# Reading an antibody interface on an S1 domain

The target is the S1 motif domain of polyribonucleotide nucleotidyltransferase from Acidovorax ebreus. The site combines an exposed loop, a short helix and neighbouring strands. The binder is an antibody Fv with a heavy chain (HC) and a light chain (LC).

Target sequence: GKVYEGPVTKILDFGALINLLPGKDGLLHISQIAHERVEKVGDYLQEGQVVKVKVLETDDKGRVKLSMK

Starting design: VH: EVQLQQSGAELVKPGASVKLSCKASGYTFTSSFMHWVKQRPGRGLEWIGRIGLYSGKTKYNEKFKSKATLTVDKPSSTAYMQLSSLTSEDSAVYYCARRPFGGDDSSFYWGQGTTLTVSS VL: QAVVTQESALTTSPGETVTLTCRSSTGAVTGDDGANWVQEKPDHLFTGLIGGMNNRVPGVPARFSGSLIGNKAALTITGAQTEDEAIYFCALRFDYLFVFGGGTKLTVL

The predicted pose of the binder on its target:
Amino acid sequence: GKVYEGPVTKILDFGALINLLPGKDGLLHISQIAHERVEKVGDYLQEGQVVKVKVLETDDKGRVKLSMK
Amino acid sequence: EVQLQQSGAELVKPGASVKLSCKASGYTFTSSFMHWVKQRPGRGLEWIGRIGLYSGKTKYNEKFKSKATLTVDKPSSTAYMQLSSLTSEDSAVYYCARRPFGGDDSSFYWGQGTTLTVSS
Amino acid sequence: QAVVTQESALTTSPGETVTLTCRSSTGAVTGDDGANWVQEKPDHLFTGLIGGMNNRVPGVPARFSGSLIGNKAALTITGAQTEDEAIYFCALRFDYLFVFGGGTKLTVL
Repeated sequence: GKVYEGPVTKILDFGALINLLPGKDGLLHISQIAHERVEKVGDYLQEGQVVKVKVLETDDKGRVKLSMK
Repeated sequence: EVQLQQSGAELVKPGASVKLSCKASGYTFTSSFMHWVKQRPGRGLEWIGRIGLYSGKTKYNEKFKSKATLTVDKPSSTAYMQLSSLTSEDSAVYYCARRPFGGDDSSFYWGQGTTLTVSS
Repeated sequence: QAVVTQESALTTSPGETVTLTCRSSTGAVTGDDGANWVQEKPDHLFTGLIGGMNNRVPGVPARFSGSLIGNKAALTITGAQTEDEAIYFCALRFDYLFVFGGGTKLTVL
């Protein structure tokens, strides 16, 4: 549930990587970008864009899953 | 919320171009589109297009592709719509409406409208 | 080209529940269509009411709610008030394109 603001570091077909803290990125899945269906990540997001995200969960490998919703 | 300030009414001649503005006051989240909507009496509301407030990427209603050009100036938090080759059919009230795609919700937050009159 | 259809006019009385509907020519309205409801009051005063099907805009009274009823999006006003007399537009999303309905003129009393 914690909220961060950070830049998009990479655009992927299935989402985007967001920098949360130095050396720590999280995954923003395409289904979590908007309150509507998103067909192309690049129509909504651009590298360098600062976004506000909420942590949904951290998996057993320490990977952080994010939502803009 | 009423944090959009649109430019004032315009009276222009046919064939001219006009550039309407929509300034977002206060803190503006980058995760929004600015939408533009046309209202004519008896003709309802027509969606013109949208522009990403950070990316500057545009999507247009096919009907307005050759009429409207959307731009954004990020430092001033101001979106613009230029209408070209004006005719009497372009006389209308034009609204900007901010719509977030992340964060709070996906509702339209409307400006006050700009009246454009095209008169010979 | 999708057509979005609303009742042209409805009349209700203070305290009654009224439901406005929004139909798509392309088929059943779904949650992914992102039904948005907008109120227009005199002098072109537009106020967003509902986004994302049933997300009330902050400051909008709780008597306004959005839903799906059958194949249509619906705006329900539970306990209508005289100040709710207005024109109500719905907007449906088709990919990135929004199409507005013709608007419903709601008369209260």

Every structure here, and every effect of a mutation, is computed rather than measured. Numbering runs sequentially along each chain, and residues without an HC or LC label belong to the target. Each round mutates the reference, meaning the best design so far.

## Round 1

True or false: HC Ser31Val with HC Phe33Val weakens binding? True, predicted binding falls sharply. In CDR-H1, HC Ser31 only grazes the target, while HC Phe33 rests against Tyr44. The variant has no reliable pose. Losing the aromatic ring is a plausible cause, though both positions change together.

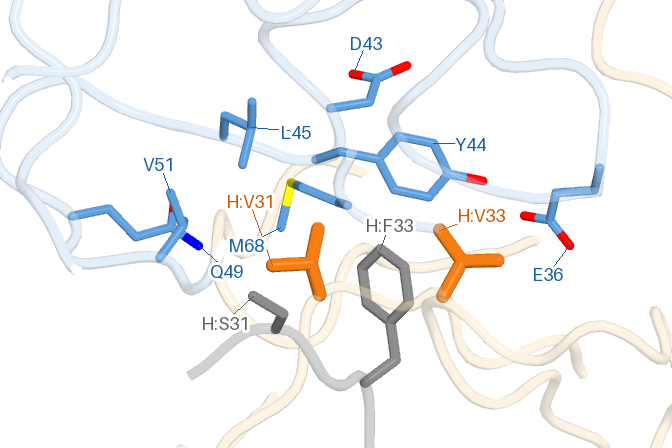
HC Ser31Val and Phe33Val near target Tyr44 and Val51, with old side chains gray, new ones orange and target residues blue. These views use one predicted model apiece and draw its polar contacts as dashes; the text follows the consensus of the predictions, so the two can differ.

## Round 2

Would HC Thr30Lys with HC Lys57Thr outcompete the reference? No, it is predicted to lose. HC Thr30 hydrogen-bonds with Gln49 and the Val50 backbone, and HC Lys57 with the Gly42 backbone. Neither replacement keeps these bonds. The pose shifts, giving HC Ser31 new contacts but breaking the salt bridges from HC Lys59 to Asp43 and HC Arg99 to Glu36.

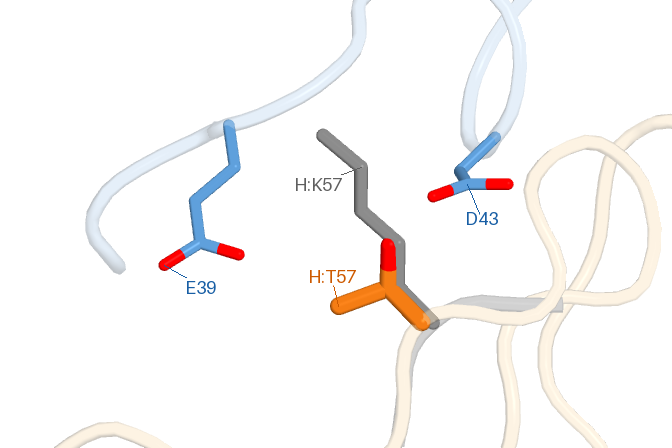
HC Lys57Thr near target Glu39 and Asp43, with the old binder laid onto the new pose.

## Round 3

Do LC Asn55Ile and LC Arg93Trp undermine what the reference does well? No, they build on it in the prediction, and both are kept. LC Ile55 in CDR-L2 lies against His35, where asparagine made no lasting contact. LC Trp93 in CDR-L3 gives up arginine's salt bridge to Glu36, but still packs there and hydrogen-bonds to the Arg37 backbone. LC Asp32 also gains a backbone bond with Arg37, and HC Arg50 engages Tyr44. Closer packing along this loop may outweigh the lost charge pair.

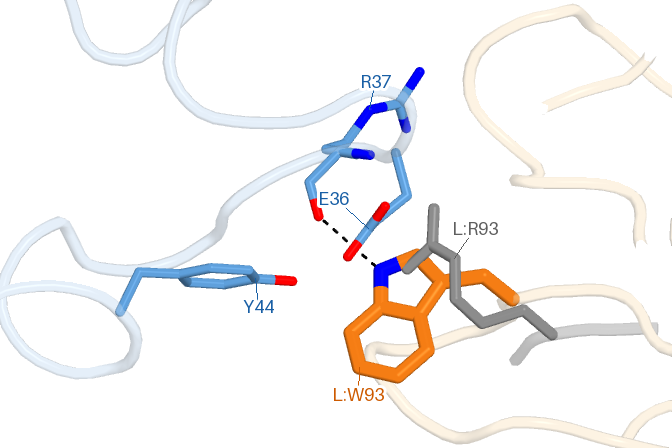
LC Arg93Trp beside target Glu36 and Arg37.

## Round 4

True or false: LC Gly31Asp with LC Asp95Gly weakens binding? False, predicted binding strengthens, and this becomes the reference. LC position 31 only brushes His35 before and after, and LC Gly95 comes just within reach of Glu39. Nearby, the salt bridge to Arg37 passes from LC Asp32 to LC Asp33. Removing an acid near Glu39 might help, but the contacts do not clearly explain the gain.

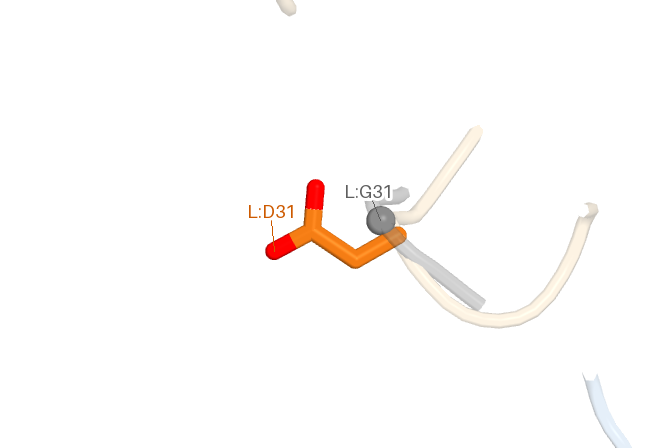
LC Gly31Asp, with no target residue close enough to be drawn.

## Round 5

Would HC Tyr54Phe with HC Ser107Gly outcompete the reference? Yes, the prediction favors it, and both carry forward. HC Phe54 in CDR-H2 still covers Gln46, Gly48 and Gln49, although tyrosine's hydrogen bond to the Gly48 backbone is gone. HC position 107 makes no lasting contact either way. The contacts leave this improvement unexplained.

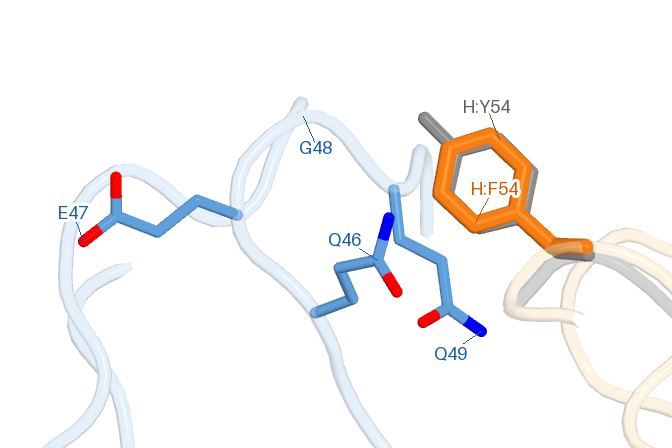
HC Tyr54Phe against target Gln46, Gly48 and Gln49.

## Round 6

Do HC Phe101Lys and LC Phe94Leu undermine the reference? Yes, predicted binding suffers badly, and no dependable pose emerges. HC Phe101 in CDR-H3 nestles among Ile33, Tyr44, Leu45 and Met68, whereas LC Phe94 merely skims Arg37 and Glu39. Putting a charge into that hydrophobic patch is the likelier culprit.

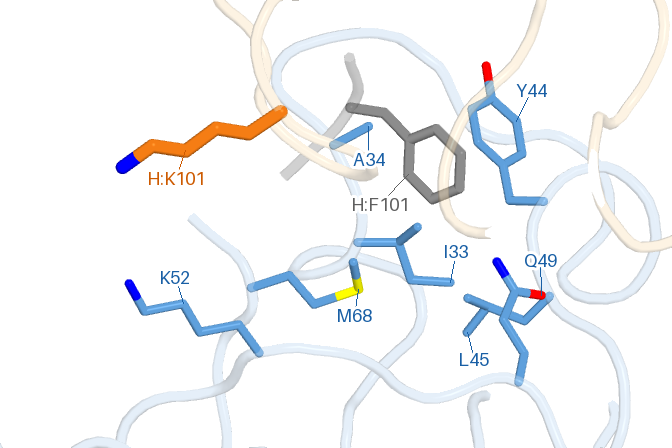
HC Phe101Lys near target Ile33, Tyr44, Leu45 and Met68, with the variant laid onto the earlier pose.

## Round 7

True or false: HC Gly103Pro with HC Ser106Asn weakens binding? False, predicted binding barely shifts, so the reference stays. Proline trades glycine's backbone hydrogen bonds with His35 and Met68 for packing against Lys52 and Met68, and HC Asp104 gains a salt bridge to Lys52. HC Asn106 leans on His35 as serine did. Gains and losses appear to cancel.

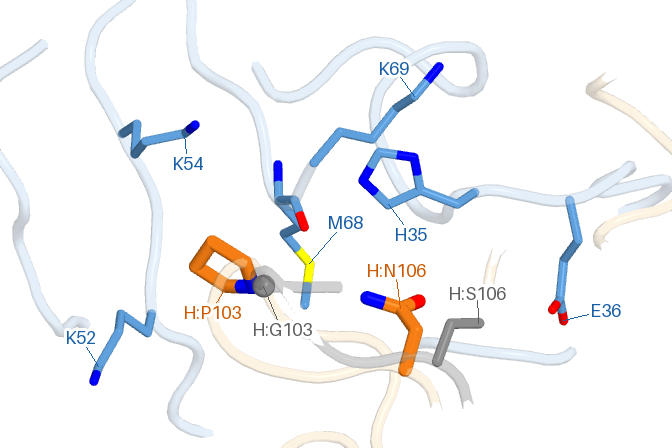
HC Gly103Pro and Ser106Asn near target His35, Lys52 and Met68.

## Round 8

Would HC Thr30Ile with HC Gly103Ser outcompete the reference? Plausibly not; they look evenly matched, and neither mutation is kept. HC Ile30 drops threonine's bonds with Gln49 and Val50. HC Ser103 retains the backbone bond with Met68 but loses the one with His35. The lost bonds therefore seem dispensable.

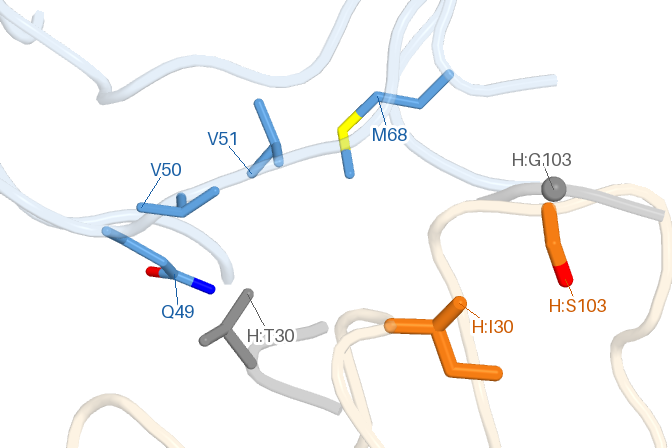
HC Gly103Ser and Thr30Ile near target Gln49, Val50 and Met68.

## Round 9

Do HC Gly102Leu and LC Phe94Val undermine the reference? No, the variant keeps pace in the prediction, without replacing it. HC Leu102, like glycine, only grazes the target, and LC Val94 loses its faint contacts. Salt bridges to Glu39 and Arg37 appear while some packing fades. Tolerance of a smaller residue at LC position 94 supports blaming HC Lys101 in round 6.

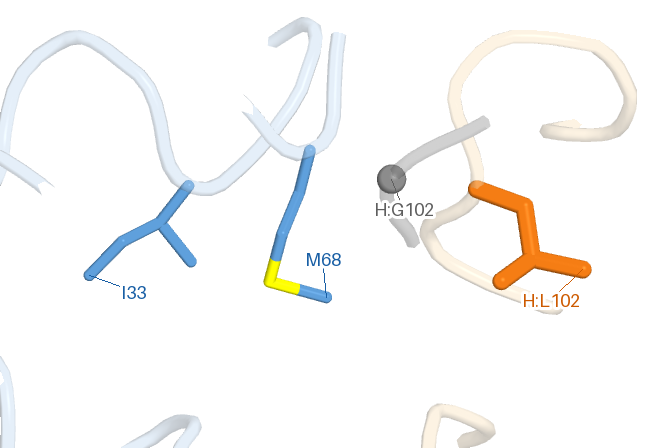
HC Gly102Leu near target Ile33 and Met68.

## Round 10

True or false: HC Arg50Asn with LC Asp32Tyr weakens binding? True, it is predicted to be far weaker, with no trustworthy pose. In the reference, HC Arg50 sits loosely by Glu36, Asp43 and Tyr44, while LC Asp32 packs against Arg37 and shares a backbone bond with it. Each mutation removes a charge that complements its surroundings, so either could be responsible.

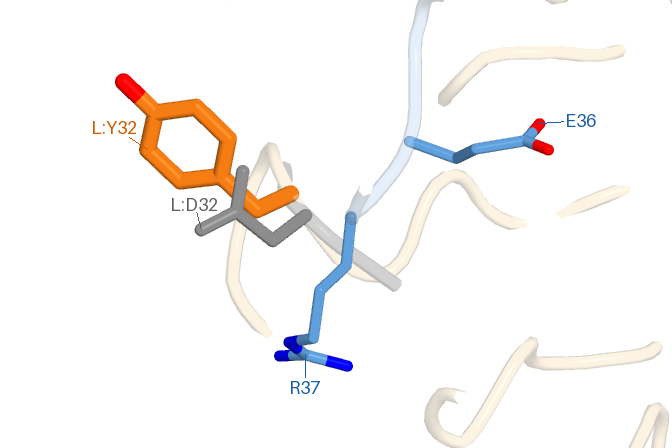
LC Asp32Tyr near target Glu36 and Arg37, with the variant laid onto the earlier pose.

## Round 11

Would HC Phe54Gln with LC Ile55Tyr outcompete the reference? No, it is expected to lose. HC Gln54 keeps contact with Gln49 but lets go of Gln46 and Gly48, while LC Tyr55 still meets His35. A flat ring probably covers the surface around Gly48 better than a flexible amide, though the LC mutation may contribute.

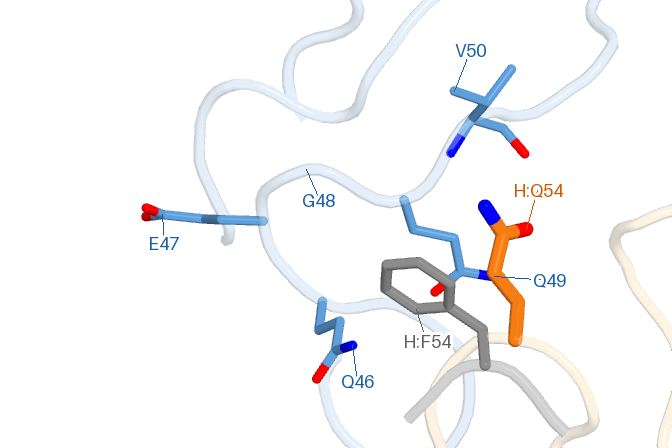
HC Phe54Gln beside target Gln46, Gly48 and Gln49.

## Round 12

Do HC Phe54Tyr and LC Asp31Glu undermine the reference? No, predicted binding holds level, and the reference stays. HC Tyr54 keeps the same packing and restores the bond to Gly48, while LC Glu31 remains at the fringe by His35. Read alongside rounds 5 and 11, this suggests that the ring matters and the hydroxyl makes little difference.

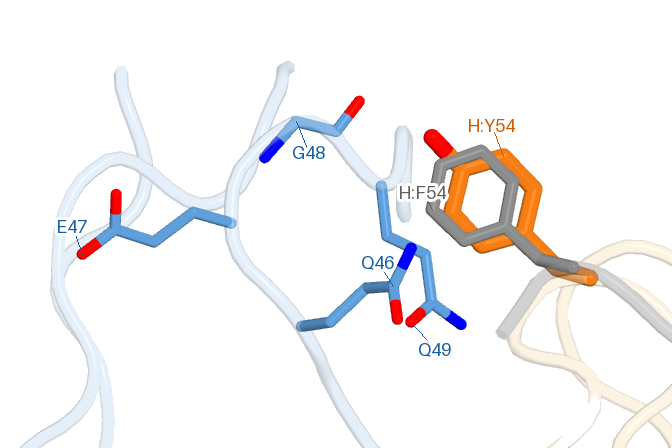
HC Phe54Tyr against target Gln46, Gly48 and Gln49.

## Round 13

True or false: HC Gly52Asn with HC Gly103Met weakens binding? False, predicted binding strengthens, making this the reference. HC Asn52 hydrogen-bonds to the backbones of Asp43 and Tyr44, where glycine had no lasting contact. HC Met103 loses the His35 bond but keeps the one with Met68, and stretches across Lys52, Val53, Lys54, Met68 and Lys69. Lysine's hydrocarbon stem can suit such a nonpolar partner. HC Asp104 also pairs with Lys52. Either mutation, or both, could supply the gain.

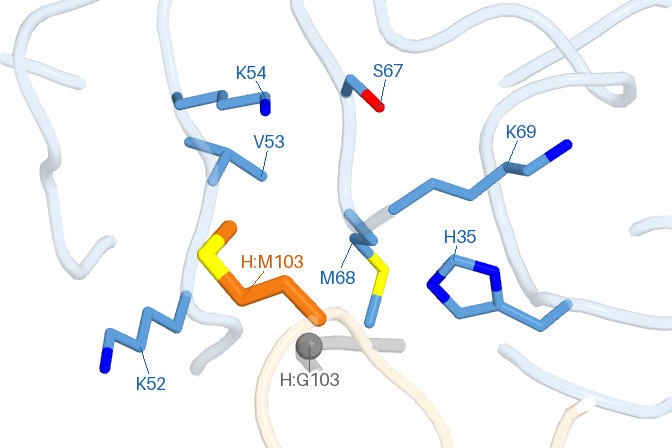
HC Gly103Met against target Lys52, Val53, Lys54, Met68 and Lys69.

## Round 14

Would HC Arg99Tyr with LC Gly34Val outcompete the reference? No, it is predicted to lose by a wide margin. HC Arg99 forms a salt bridge with Glu36, whereas tyrosine finds no stable contact. LC Val34 presses against Glu36, which glycine only brushed, and the bridge from HC Lys59 to Asp43 disappears. Crowding an acid while removing its partner is probably costly.

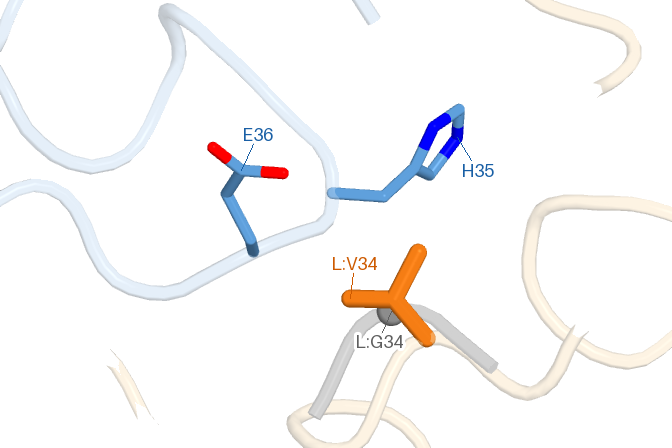
LC Gly34Val beside target His35 and Glu36.

## Round 15

Do HC Met103Glu and LC Thr30Trp undermine the reference? Yes, predicted binding declines. HC Glu103 has backbone bonds with His35 and Met68, but loses methionine's packing and forms no salt bridge with the nearby lysines. LC Trp30 loses threonine's slight touch on Arg37, and HC Arg50 releases Tyr44. Nonpolar coverage seems more useful at HC position 103 than opposite charge.

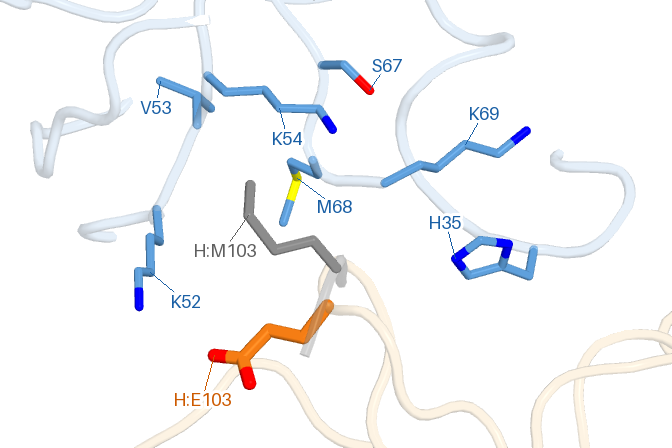
HC Met103Glu near target His35, Lys52, Lys54 and Met68.

## Round 16

True or false: HC Ser31Asn with HC Asp104Glu weakens binding? False, predicted binding hardly moves, and the reference stands. HC Asn31 turns serine's light touch into hydrogen bonds with Gln49 and the Val50 backbone, while HC Glu104 loses aspartate's salt bridge to Lys52. These may offset each other, or both may matter little.

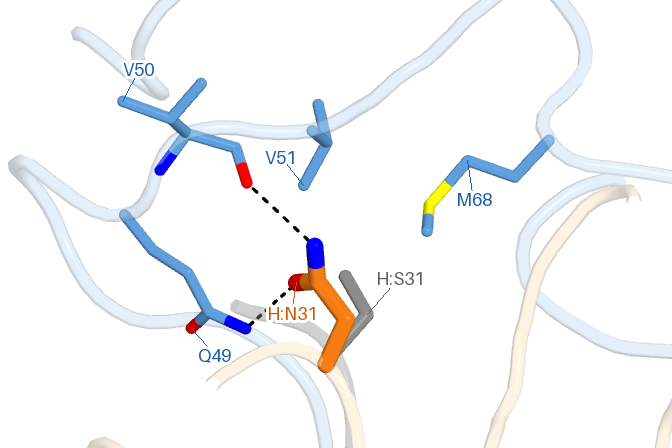
HC Ser31Asn near target Gln49 and Val50.

## What this target wants

The best design comes from round 13 and is predicted to bind far better than the start, with a confidently modelled interface. It carries HC Gly52Asn, Tyr54Phe, Gly103Met and Ser107Gly, plus LC Gly31Asp, Asn55Ile, Arg93Trp and Asp95Gly.

Final design: VH: EVQLQQSGAELVKPGASVKLSCKASGYTFTSSFMHWVKQRPGRGLEWIGRINLFSGKTKYNEKFKSKATLTVDKPSSTAYMQLSSLTSEDSAVYYCARRPFGMDDSGFYWGQGTTLTVSS VL: QAVVTQESALTTSPGETVTLTCRSSTGAVTDDDGANWVQEKPDHLFTGLIGGMNIRVPGVPARFSGSLIGNKAALTITGAQTEDEAIYFCALWFGYLFVFGGGTKLTVL

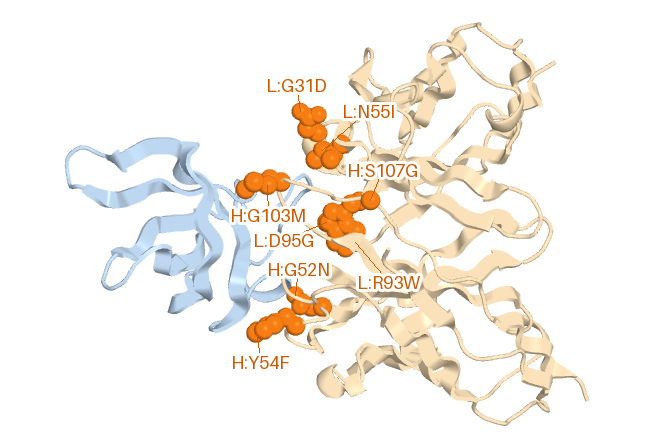
The final complex, with the target pale blue, the binder pale orange and side chains that differ from the start as orange spheres.

Because mutations come in pairs, individual roles remain inferences. The predictions favor aromatic rings at HC Phe101 in the hydrophobic patch, HC Phe33 against Tyr44, and HC position 54 over Gly48. They also favor a long nonpolar side chain at HC position 103 and an amide at HC position 52 that reaches the target backbone.

Along the loop from His35 to Arg37, they favor packing from LC Ile55 and LC Trp93. Around these, they favor complementary charges: HC Arg99 for Glu36, HC Lys59 for Asp43, HC Arg50 near those acids and Tyr44, and LC Asp32 and LC Asp33 beside Arg37.

The predictions argue against charge at HC positions 101 and 103, giving up the HC rings, and crowding Glu36 while removing its partner. Extra hydrogen bonds at the rim bring no clear predicted benefit.